The target is an HPt domain-containing protein from Paracoccaceae.

Target sequence: MTFQADVPQQADLAARLAPIRAHFVATLGPRRERLATYLRSADFRMPAPAVMRLLQEDAHKVRGVALTLGFEPLGRAAGHVDEMLDPWKDAQDSVEVPPELHAALETLLDEIEETIAKGP

Starting binder, a nanobody numbered sequentially along its chain: DVQLVESGGGLVQPGGSLRLSCAASESIFSFRGMAWYRQGPGEQRELVAVITASGRTNYADSVKGRFTISRDNAKNMVYLLMSNLRPEDTAVYYCNRGKRGPWGQGTQVTVSS

A model of the two together, with the target as the first chain:
């Protein structure tokens, strides 16, 4: 035993987080695809209930991890979407997506794509 | 990096019209919605109009019936036709996909008699 393991440094913490950050970024691909597919043809229509659940689960899970791992703009965008979708989880199909929710979804997609492009 | 350049602003009298343009350096508009935002003096940037990837539009209540957003994906252009302008429309106007930066310099619209 040749180490002073009881005094962690900031660089040591970053090294331990690096593989966790890389795994998290790898999980963003399918979430990006779901969001992009919806936005490509949504035309202010509410998502079908199954799609709504997936998109809210995506936003919720990204929110929970991104802030902890230091992806702050992504975490904030995901949190905003997560909160904005909550009142609409039971919405009728006759209700259109408000323009502010659409913009929030576009913002989340941009942050996901930027995070994937930059990598961990 | 893609850059967005706004143009077409100017000084106009109340009741007048202007057409703003948003140009992209690359074909980034296909498959994505686009929006116009504006920021008045001392105010936060606010959403004005949204156009979806397929061309559906929606507007802030303050501009409904007066403003028209449109797009030309072949030319990488988004437009905002502003009619019956009012002094409260005075602002710097920006285009973007969502709210993520970086923002362009914008184009100033000033409505004054």
């Amino acid at each position: 035993m040749t180490f002073q393991a009881d005094v962690p440094q900031q660089a040591d913490l970053a090294a331990r987080l690096a593989p966790i950050r890389a795994h998290f970024v790898a999980t963003l691909g399918p979430r990006r695809e779901r969001l992009a597919t919806y936005l490509r043809s949504a035309d202010f229509r509410m998502p079908a209930p199954a799609v709504m659940r997936l998109l809210q689960e995506d936003a919720h899970k990204v929110r929970g991890v991104a802030l902890t791992l230091g992806f702050e703009p992504l975490g904030r965008a995901a949190g905003h979407v997560d909160e904005m979708l909550d009142p609409w989880k039971d919405a009728q199909d006759s209700v259109e997506v408000p323009p502010e929710l659409h913009a929030a979804l576009e913002t989340l997609l941009d942050e996901i794509e930027e995070t994937i492009a930059k990598g961990p | 990096d893609v850059q967005l350049v706004e143009s077409g602003g100017g000084l106009v009298q109340p009741g007048g019209s202007l057409r703003l343009s948003c140009a992209a350096s690359e074909s980034i508009f296909s498959f994505r919605g686009m929006a116009w935002y504006r920021q008045g003096p001392g105010e936060q940037r606010e959403l004005v109009a949204v156009i979806t990837a397929s061309g559906r539009t929606n507007y802030a209540d303050s501009v409904k019936g007066r403003f028209t957003i449109s797009r030309d994906n072949a030319k990488n252009m988004v437009y905002l036709l502003m009619s019956n302008l009012r002094p409260e429309d005075t602002a710097v106007y920006y285009c973007n996909r969502g709210k993520r930066g970086p923002w362009g310099q914008g184009t100033q619209v000033t409505v004054s008699s």

Every structure and every effect on binding described here is predicted by computation, not measured.

## Round 1: positions 50 and 54

Is binding to the target enhanced by mutating the binder's Val50 to Tyr and Ser54 to Ala?

Prediction: No, greatly diminished. In the starting design, these CDR2 residues both meet the target: Val50 rests against its Phe44 and His102, and Ser54 hydrogen-bonds to its Asp43. The variant cannot be placed reliably. Tyrosine may be too large for valine's space, and alanine cannot make the side-chain bond, but their effects are not separated. The starting sequence remains the working design.

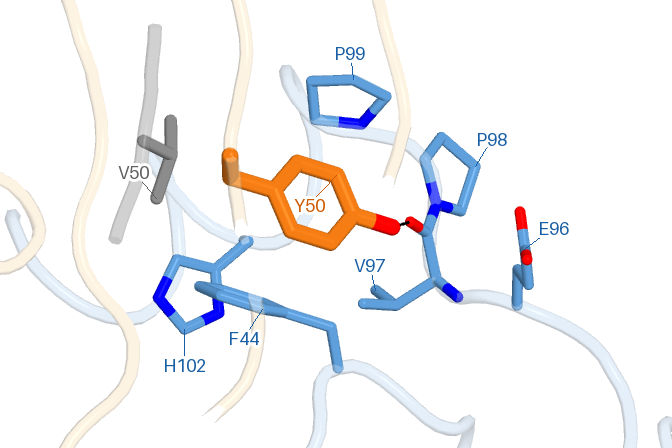
Val50 to Tyr near the target's Phe44, Pro99 and His102, with the old side chain gray, the new one orange and target residues blue. Only one of the repeated predictions is pictured each time, with dashes for its possible hydrogen bonds; the text goes by what most predictions agree on, which may be fewer bonds.

## Round 2: positions 57 and 99

Is the variant with Thr57 to Ala and Lys99 to Ser an improvement over the working design?

Prediction: Yes, an improvement in modelled binding. In CDR3, Lys99 bonds to the target's Thr107 only through its backbone. Serine keeps that hydrogen bond and adds another, plausibly because its short hydroxyl side chain suits a nearby threonine. Position 57 only grazes the target's Phe44 either way. The binder's Leu47 and Val50 also gain contact with the target's Ala103 and Pro99, respectively. Credit belongs to the pair, and both mutations are kept.

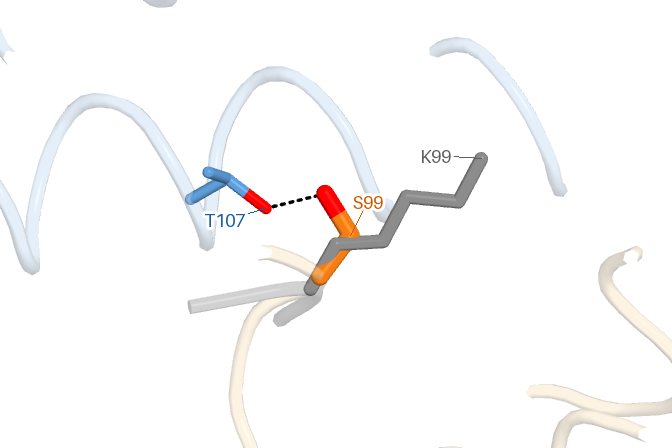
Lys99 to Ser beside the target's Thr107.

## Round 3: positions 33 and 97

Do Gly33 to Ile and Arg97 to Leu improve complementarity with the target?

Prediction: No, computed binding worsens sharply. Gly33 in CDR1 makes a backbone hydrogen bond to the target's Glu106, while Arg97 in CDR3 forms a salt bridge with its Asp110. The variant has no dependable binding position. Crowding by isoleucine, loss of the charge, or both could be responsible, and neither mutation is kept.

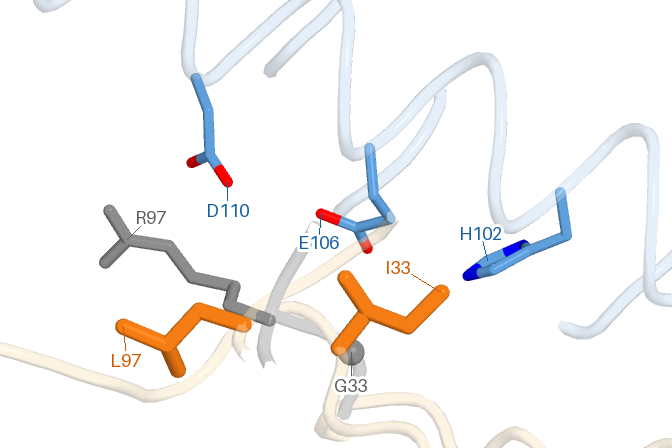
Gly33 to Ile and Arg97 to Leu, laid onto the earlier pose near the target's His102, Glu106 and Asp110.

## Round 4: position 97

Does Arg97 to Asn raise binding?

Prediction: It doesn't; it lowers expected binding greatly. This single change leaves the binder without a trustworthy placement. Asparagine is polar but shorter and neutral, so it cannot reproduce the salt bridge to the target's Asp110. Polarity alone seems insufficient here, and Arg97 stays.

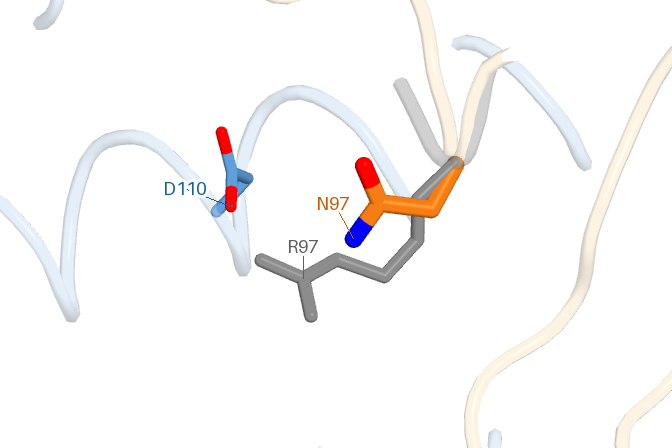
Arg97 to Asn beside the target's Asp110.

## Round 5: position 100

Does Arg100 to Pro hurt or help binding?

Prediction: It hurts modelled binding badly. Arg100 in CDR3 forms a salt bridge with the target's Glu111, and with proline no convincing complex emerges. Proline both removes the charge and restricts the backbone, either of which might explain the loss. Arg100 is retained.

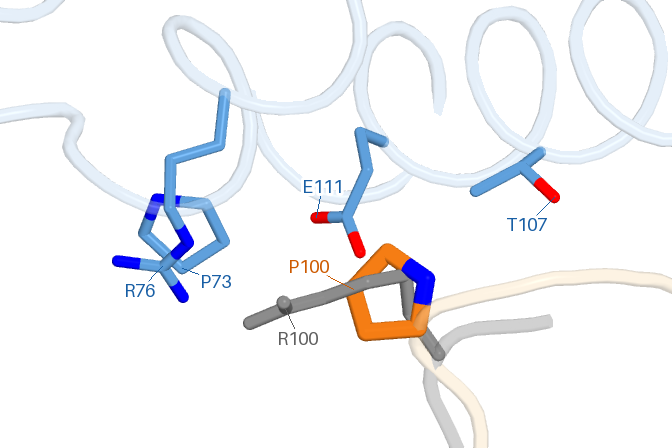
Arg100 to Pro with the target's Pro73, Arg76, Thr107 and Glu111.

## Round 6: position 98

Is binding enhanced by the Gly98 to His variant?

Prediction: No, strongly diminished. Gly98 in CDR3 only brushes the target's Thr107 and Asp110, yet the histidine variant cannot be positioned with confidence. Glycine may matter for the room it leaves or the loop shape it allows. The working design is unchanged.

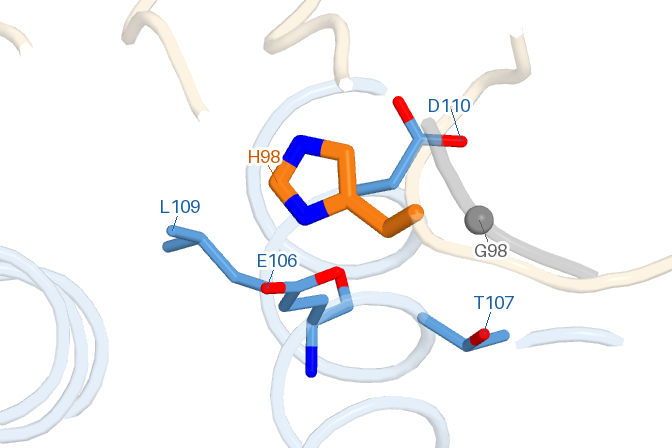
Gly98 to His near the target's Glu106, Thr107, Leu109 and Asp110.

## Round 7: position 56

Is the Arg56 to Asn variant an improvement over the working design?

Prediction: Yes, computed binding is better. Both side chains lie against the target's Asp43 and Phe44, and the differences appear elsewhere in CDR2. The binder's Thr52 and Ser54 give up their hydrogen bonds to Asp43, while Thr52 bonds to the backbone of the target's Ala42 and gains contact with that residue and His102. The shorter side chain may let the loop settle differently. Asn56 is carried forward.

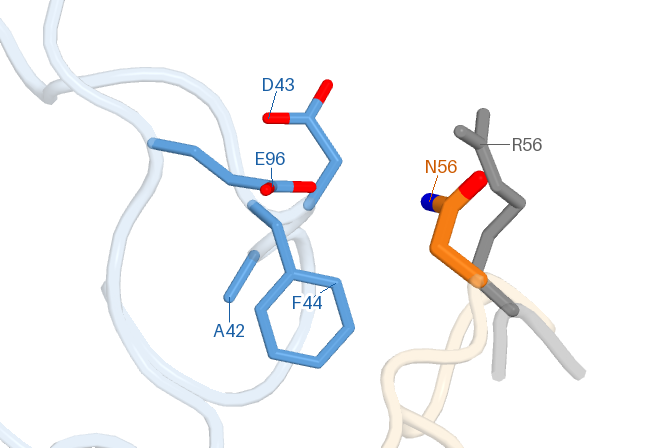
Arg56 to Asn near the target's Ala42, Asp43, Phe44 and Glu96.

## Round 8: positions 52 and 54

Do Thr52 to Glu and Ser54 to Glu improve complementarity with the target?

Prediction: No, expected binding becomes far worse. Both original residues hydrogen-bond to the backbone of the target's Ala42, and Thr52 also nestles against its Phe44 and His102. The variant yields no reliable complex. Glutamates are longer, cannot donate those bonds and may be repelled by the target's Asp43, though the share of each is unknown. Both are discarded.

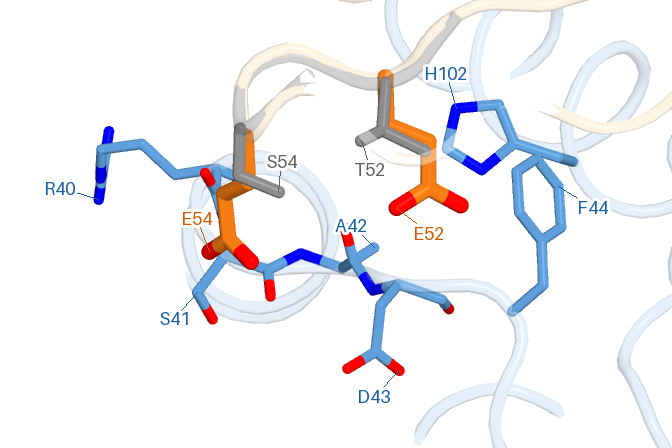
Thr52 to Glu and Ser54 to Glu, laid onto the earlier pose near the target's Ala42, Asp43, Phe44 and His102.

## Round 9: positions 33 and 99

Do Gly33 to Gln and Ser99 to Glu raise binding?

Prediction: They don't; they lower modelled binding steeply. Gly33 bonds to the target's Glu106 and Ser99 to its Thr107, but the variant's placement is too uncertain to assign contacts. Glutamine adds bulk at a close approach, and glutamate brings negative charge to an already acidic helix. Either could be at fault, and neither is kept.

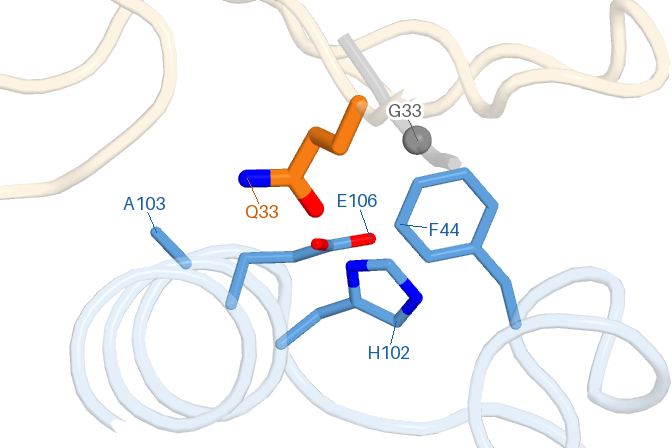
Gly33 to Gln near the target's Phe44, His102, Ala103 and Glu106.

## Round 10: position 98

Does Gly98 to Pro hurt or help binding?

Prediction: It hurts computed binding. Where glycine makes only glancing contact, proline presses against the target's Ala103 and Glu106 and forms a backbone hydrogen bond to its Thr107. However, the binder's Arg32 loses its salt bridge and hydrogen bond to Glu106, and its Phe31 loses contact with the target's Arg40. The local gain apparently comes at the expense of CDR1, so Gly98 stays.

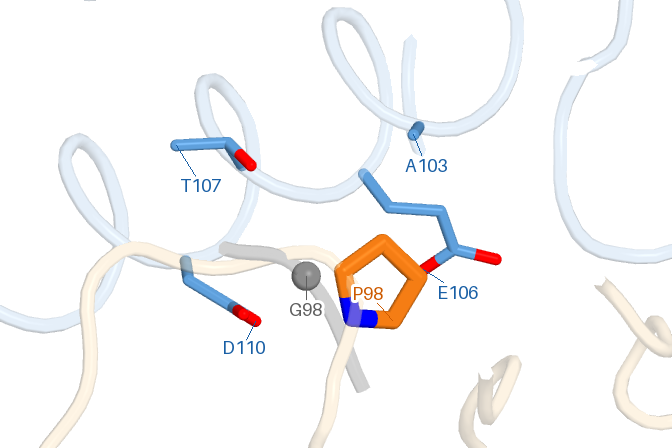
Gly98 to Pro near the target's Ala103, Glu106, Thr107 and Asp110.

## Round 11: position 33

Is binding enhanced by the Gly33 to His variant?

Prediction: No, severely diminished. This mutation alone leaves no credible binding position. Gly33 comes close enough to the target's helix to bond to Glu106 through its backbone, probably leaving no room for a ring. The isoleucine and glutamine variants fit that reading, and glycine remains.

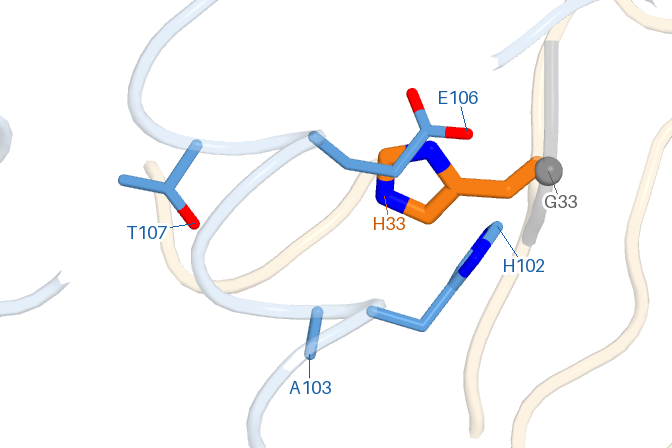
Gly33 to His, laid onto the earlier pose near the target's His102, Ala103, Glu106 and Thr107.

## Round 12: position 54

Is the Ser54 to Leu variant an improvement over the working design?

Prediction: Yes, an improvement in expected binding. Serine's hydrogen bond to the backbone of the target's Ala42 gives way to leucine resting against the target's Ser41. Covering this stretch of loop may be worth more than a hydrogen bond that water could also supply. Leu54 joins the working design.

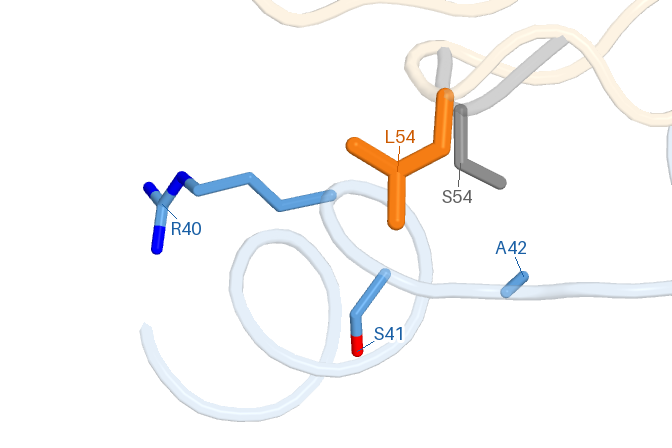
Ser54 to Leu beside the target's Arg40, Ser41 and Ala42.

## Round 13: positions 33 and 99

Do Gly33 to Ser and Ser99 to Leu improve complementarity with the target?

Prediction: No, modelled binding worsens. Ser33 keeps the backbone bond to the target's Glu106 and adds hydrogen bonds to that residue and His102. Leu99 keeps its backbone bond to the target's Thr107 but trades the side-chain bond for packing. The binder's Asn56 gains a bond to the target's Ala42 backbone, while Thr52 loses packing there and framework Leu47 parts from the target's Glu100 and Ala103. The added bulk may shift the binder, though neither mutation is isolated. Both are dropped.

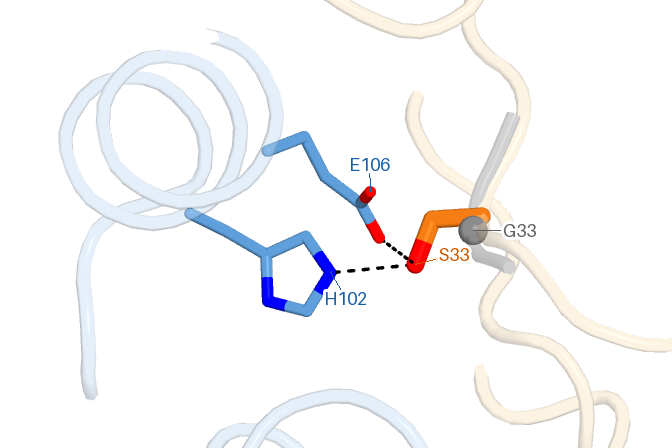
Gly33 to Ser beside the target's His102 and Glu106.

## Round 14: positions 31 and 52

Do Phe31 to Asn and Thr52 to Asn raise binding?

Prediction: They do, as computed. Position 31 in CDR1 only skims the target's Arg40 before and after. Asn52 replaces threonine's bond to the target's Ala42 backbone with bonds to the backbone of its Leu39 and Ser41, and stays against its Phe44. An amide suits such exposed backbone groups.

Nearby, the binder's Leu54 gains contact with the target's Arg40, and Asn58 moves from the target's Phe44 to its Arg45 and His102. The binder's Ala53 and Asn56 lose contact with Arg40 and Asp43, respectively. The contacts point toward Asn52, but the mutations are tested only together, and both are carried forward.

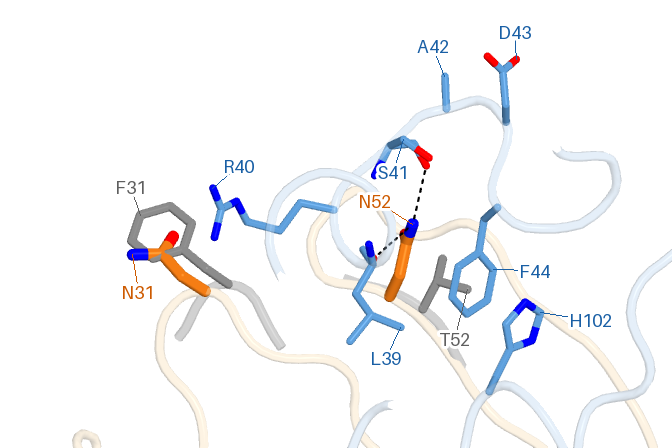
Thr52 to Asn and Phe31 to Asn, with the target's Leu39 through Phe44 and His102.

## Round 15: positions 32 and 97

Do Arg32 to Leu and Arg97 to His hurt or help binding?

Prediction: They hurt expected binding greatly. Arg32 forms salt bridges with the target's Glu106, Asp110 and Glu113, bonds to the Glu106 backbone and lies against the target's Leu109. Arg97 also pairs with Asp110. With uncharged leucine and mostly neutral histidine, no dependable complex forms in the model, probably because these acids lose their partners. Both arginines stay.

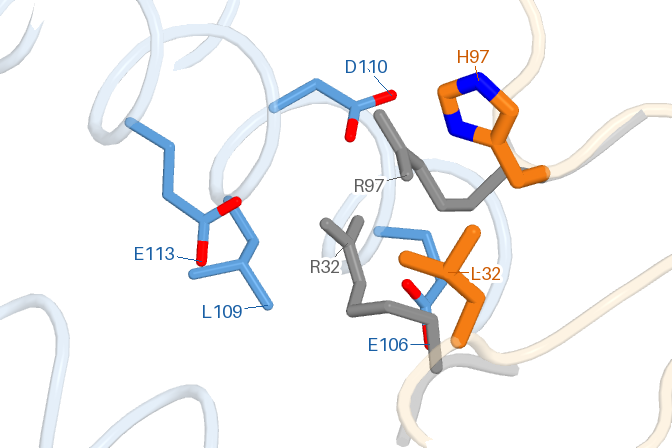
Arg32 to Leu and Arg97 to His, laid onto the earlier pose near the target's Glu106, Leu109, Asp110 and Glu113.

## Round 16: position 54

Is binding enhanced by the Leu54 to Asp variant?

Prediction: No, essentially unaltered. Leucine lies along the target's Arg40, Ser41 and Ala42, whereas aspartate makes only faint contact with Arg40. The contacts do not explain why this costs so little, but leucine's packing seems dispensable in this setting. The working design keeps Leu54.

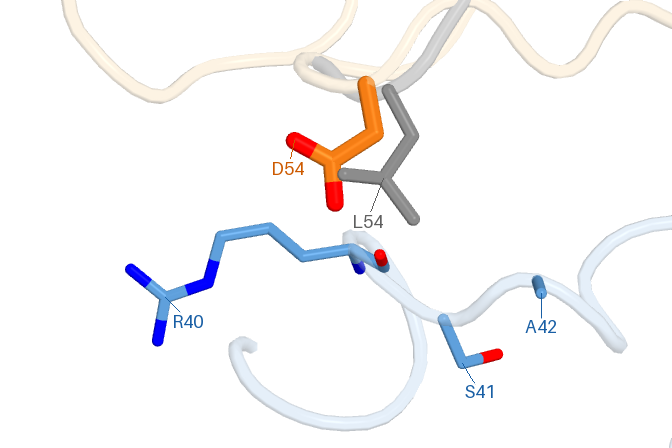
Leu54 to Asp beside the target's Arg40, Ser41 and Ala42.

## Round 17: positions 57 and 97

Is the variant with Ala57 to Asp and Arg97 to Ser an improvement over the working design?

Prediction: No, a large step backward in modelled binding. Asp57 turns a marginal contact with the target's Arg45 into a salt bridge and a backbone hydrogen bond. Ser97, however, loses the salt bridge to the target's Asp110, and the binder's Arg32 loses its hold on the target's Glu106 and Leu109. Given round 4, losing Arg97 is the likelier cause. Neither mutation is kept.

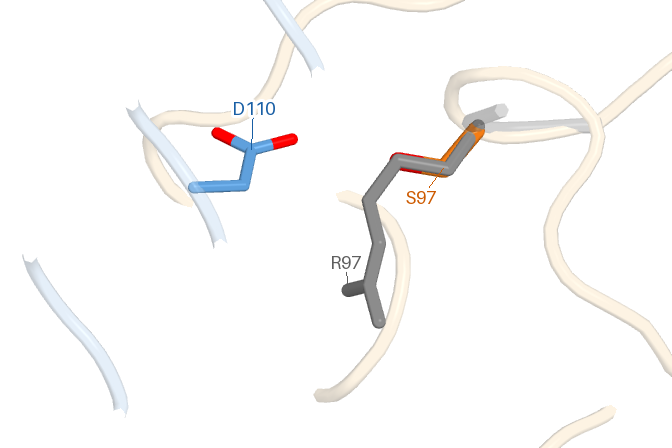
Arg97 to Ser beside the target's Asp110, with the old binder laid onto the new pose.

## Round 18: position 50

Does Val50 to Thr improve complementarity with the target?

Prediction: No, computed binding is about the same. Threonine keeps valine's contacts with the target's Pro99 and His102, loses the one with its Phe44 and adds a hydrogen bond to His102. The two side chains have similar shapes, and the exchange appears to balance out. Val50 stays.

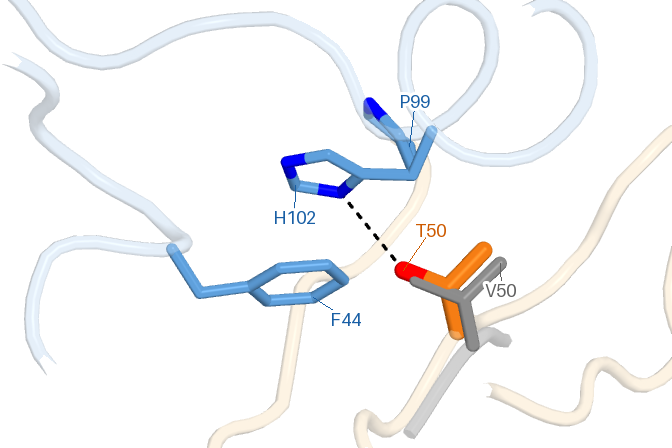
Val50 to Thr near the target's Phe44, Pro99 and His102.

## The final design

The best design comes from round 14 and carries Phe31 to Asn, Thr52 to Asn, Ser54 to Leu, Arg56 to Asn, Thr57 to Ala and Lys99 to Ser. It is predicted to bind far better than the starting design, with a confidently modelled interface.

Final sequence: DVQLVESGGGLVQPGGSLRLSCAASESIFSNRGMAWYRQGPGEQRELVAVINALGNANYADSVKGRFTISRDNAKNMVYLLMSNLRPEDTAVYYCNRGSRGPWGQGTQVTVSS

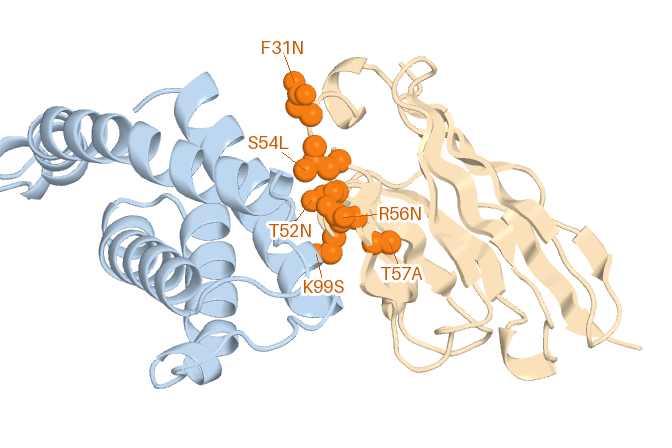
The whole final complex, with the target pale blue, the binder pale orange and the side chains that differ from the start as orange spheres.

## What this target wants

The predictions favor positive charge facing the target's acidic helix: binder Arg32 toward Glu106, Asp110 and Glu113, Arg97 toward Asp110, and Arg100 toward Glu111. Every variant that replaces one fares far worse, although Arg32 is never changed alone. Close to that helix, they favor glycine at binder positions 33 and 98, and a small serine at 99 to bond with the target's Thr107.

Around the target's Phe44, Pro99 and His102, they favor a compact side chain at binder position 50, valine or threonine, with Leu47 and Asn58 alongside. Facing the target's Leu39 to Phe44 stretch, they favor neutral asparagines at 52 and 56. Position 54 is more permissive, with leucine ahead of serine and aspartate later matching leucine, while 31 and 57 contribute little direct contact.

The predictions argue against removing the helix-facing arginines, adding bulk at the two glycines, or pairing glutamates at 52 and 54. New contacts at one position are a poor bargain when established ones are lost elsewhere.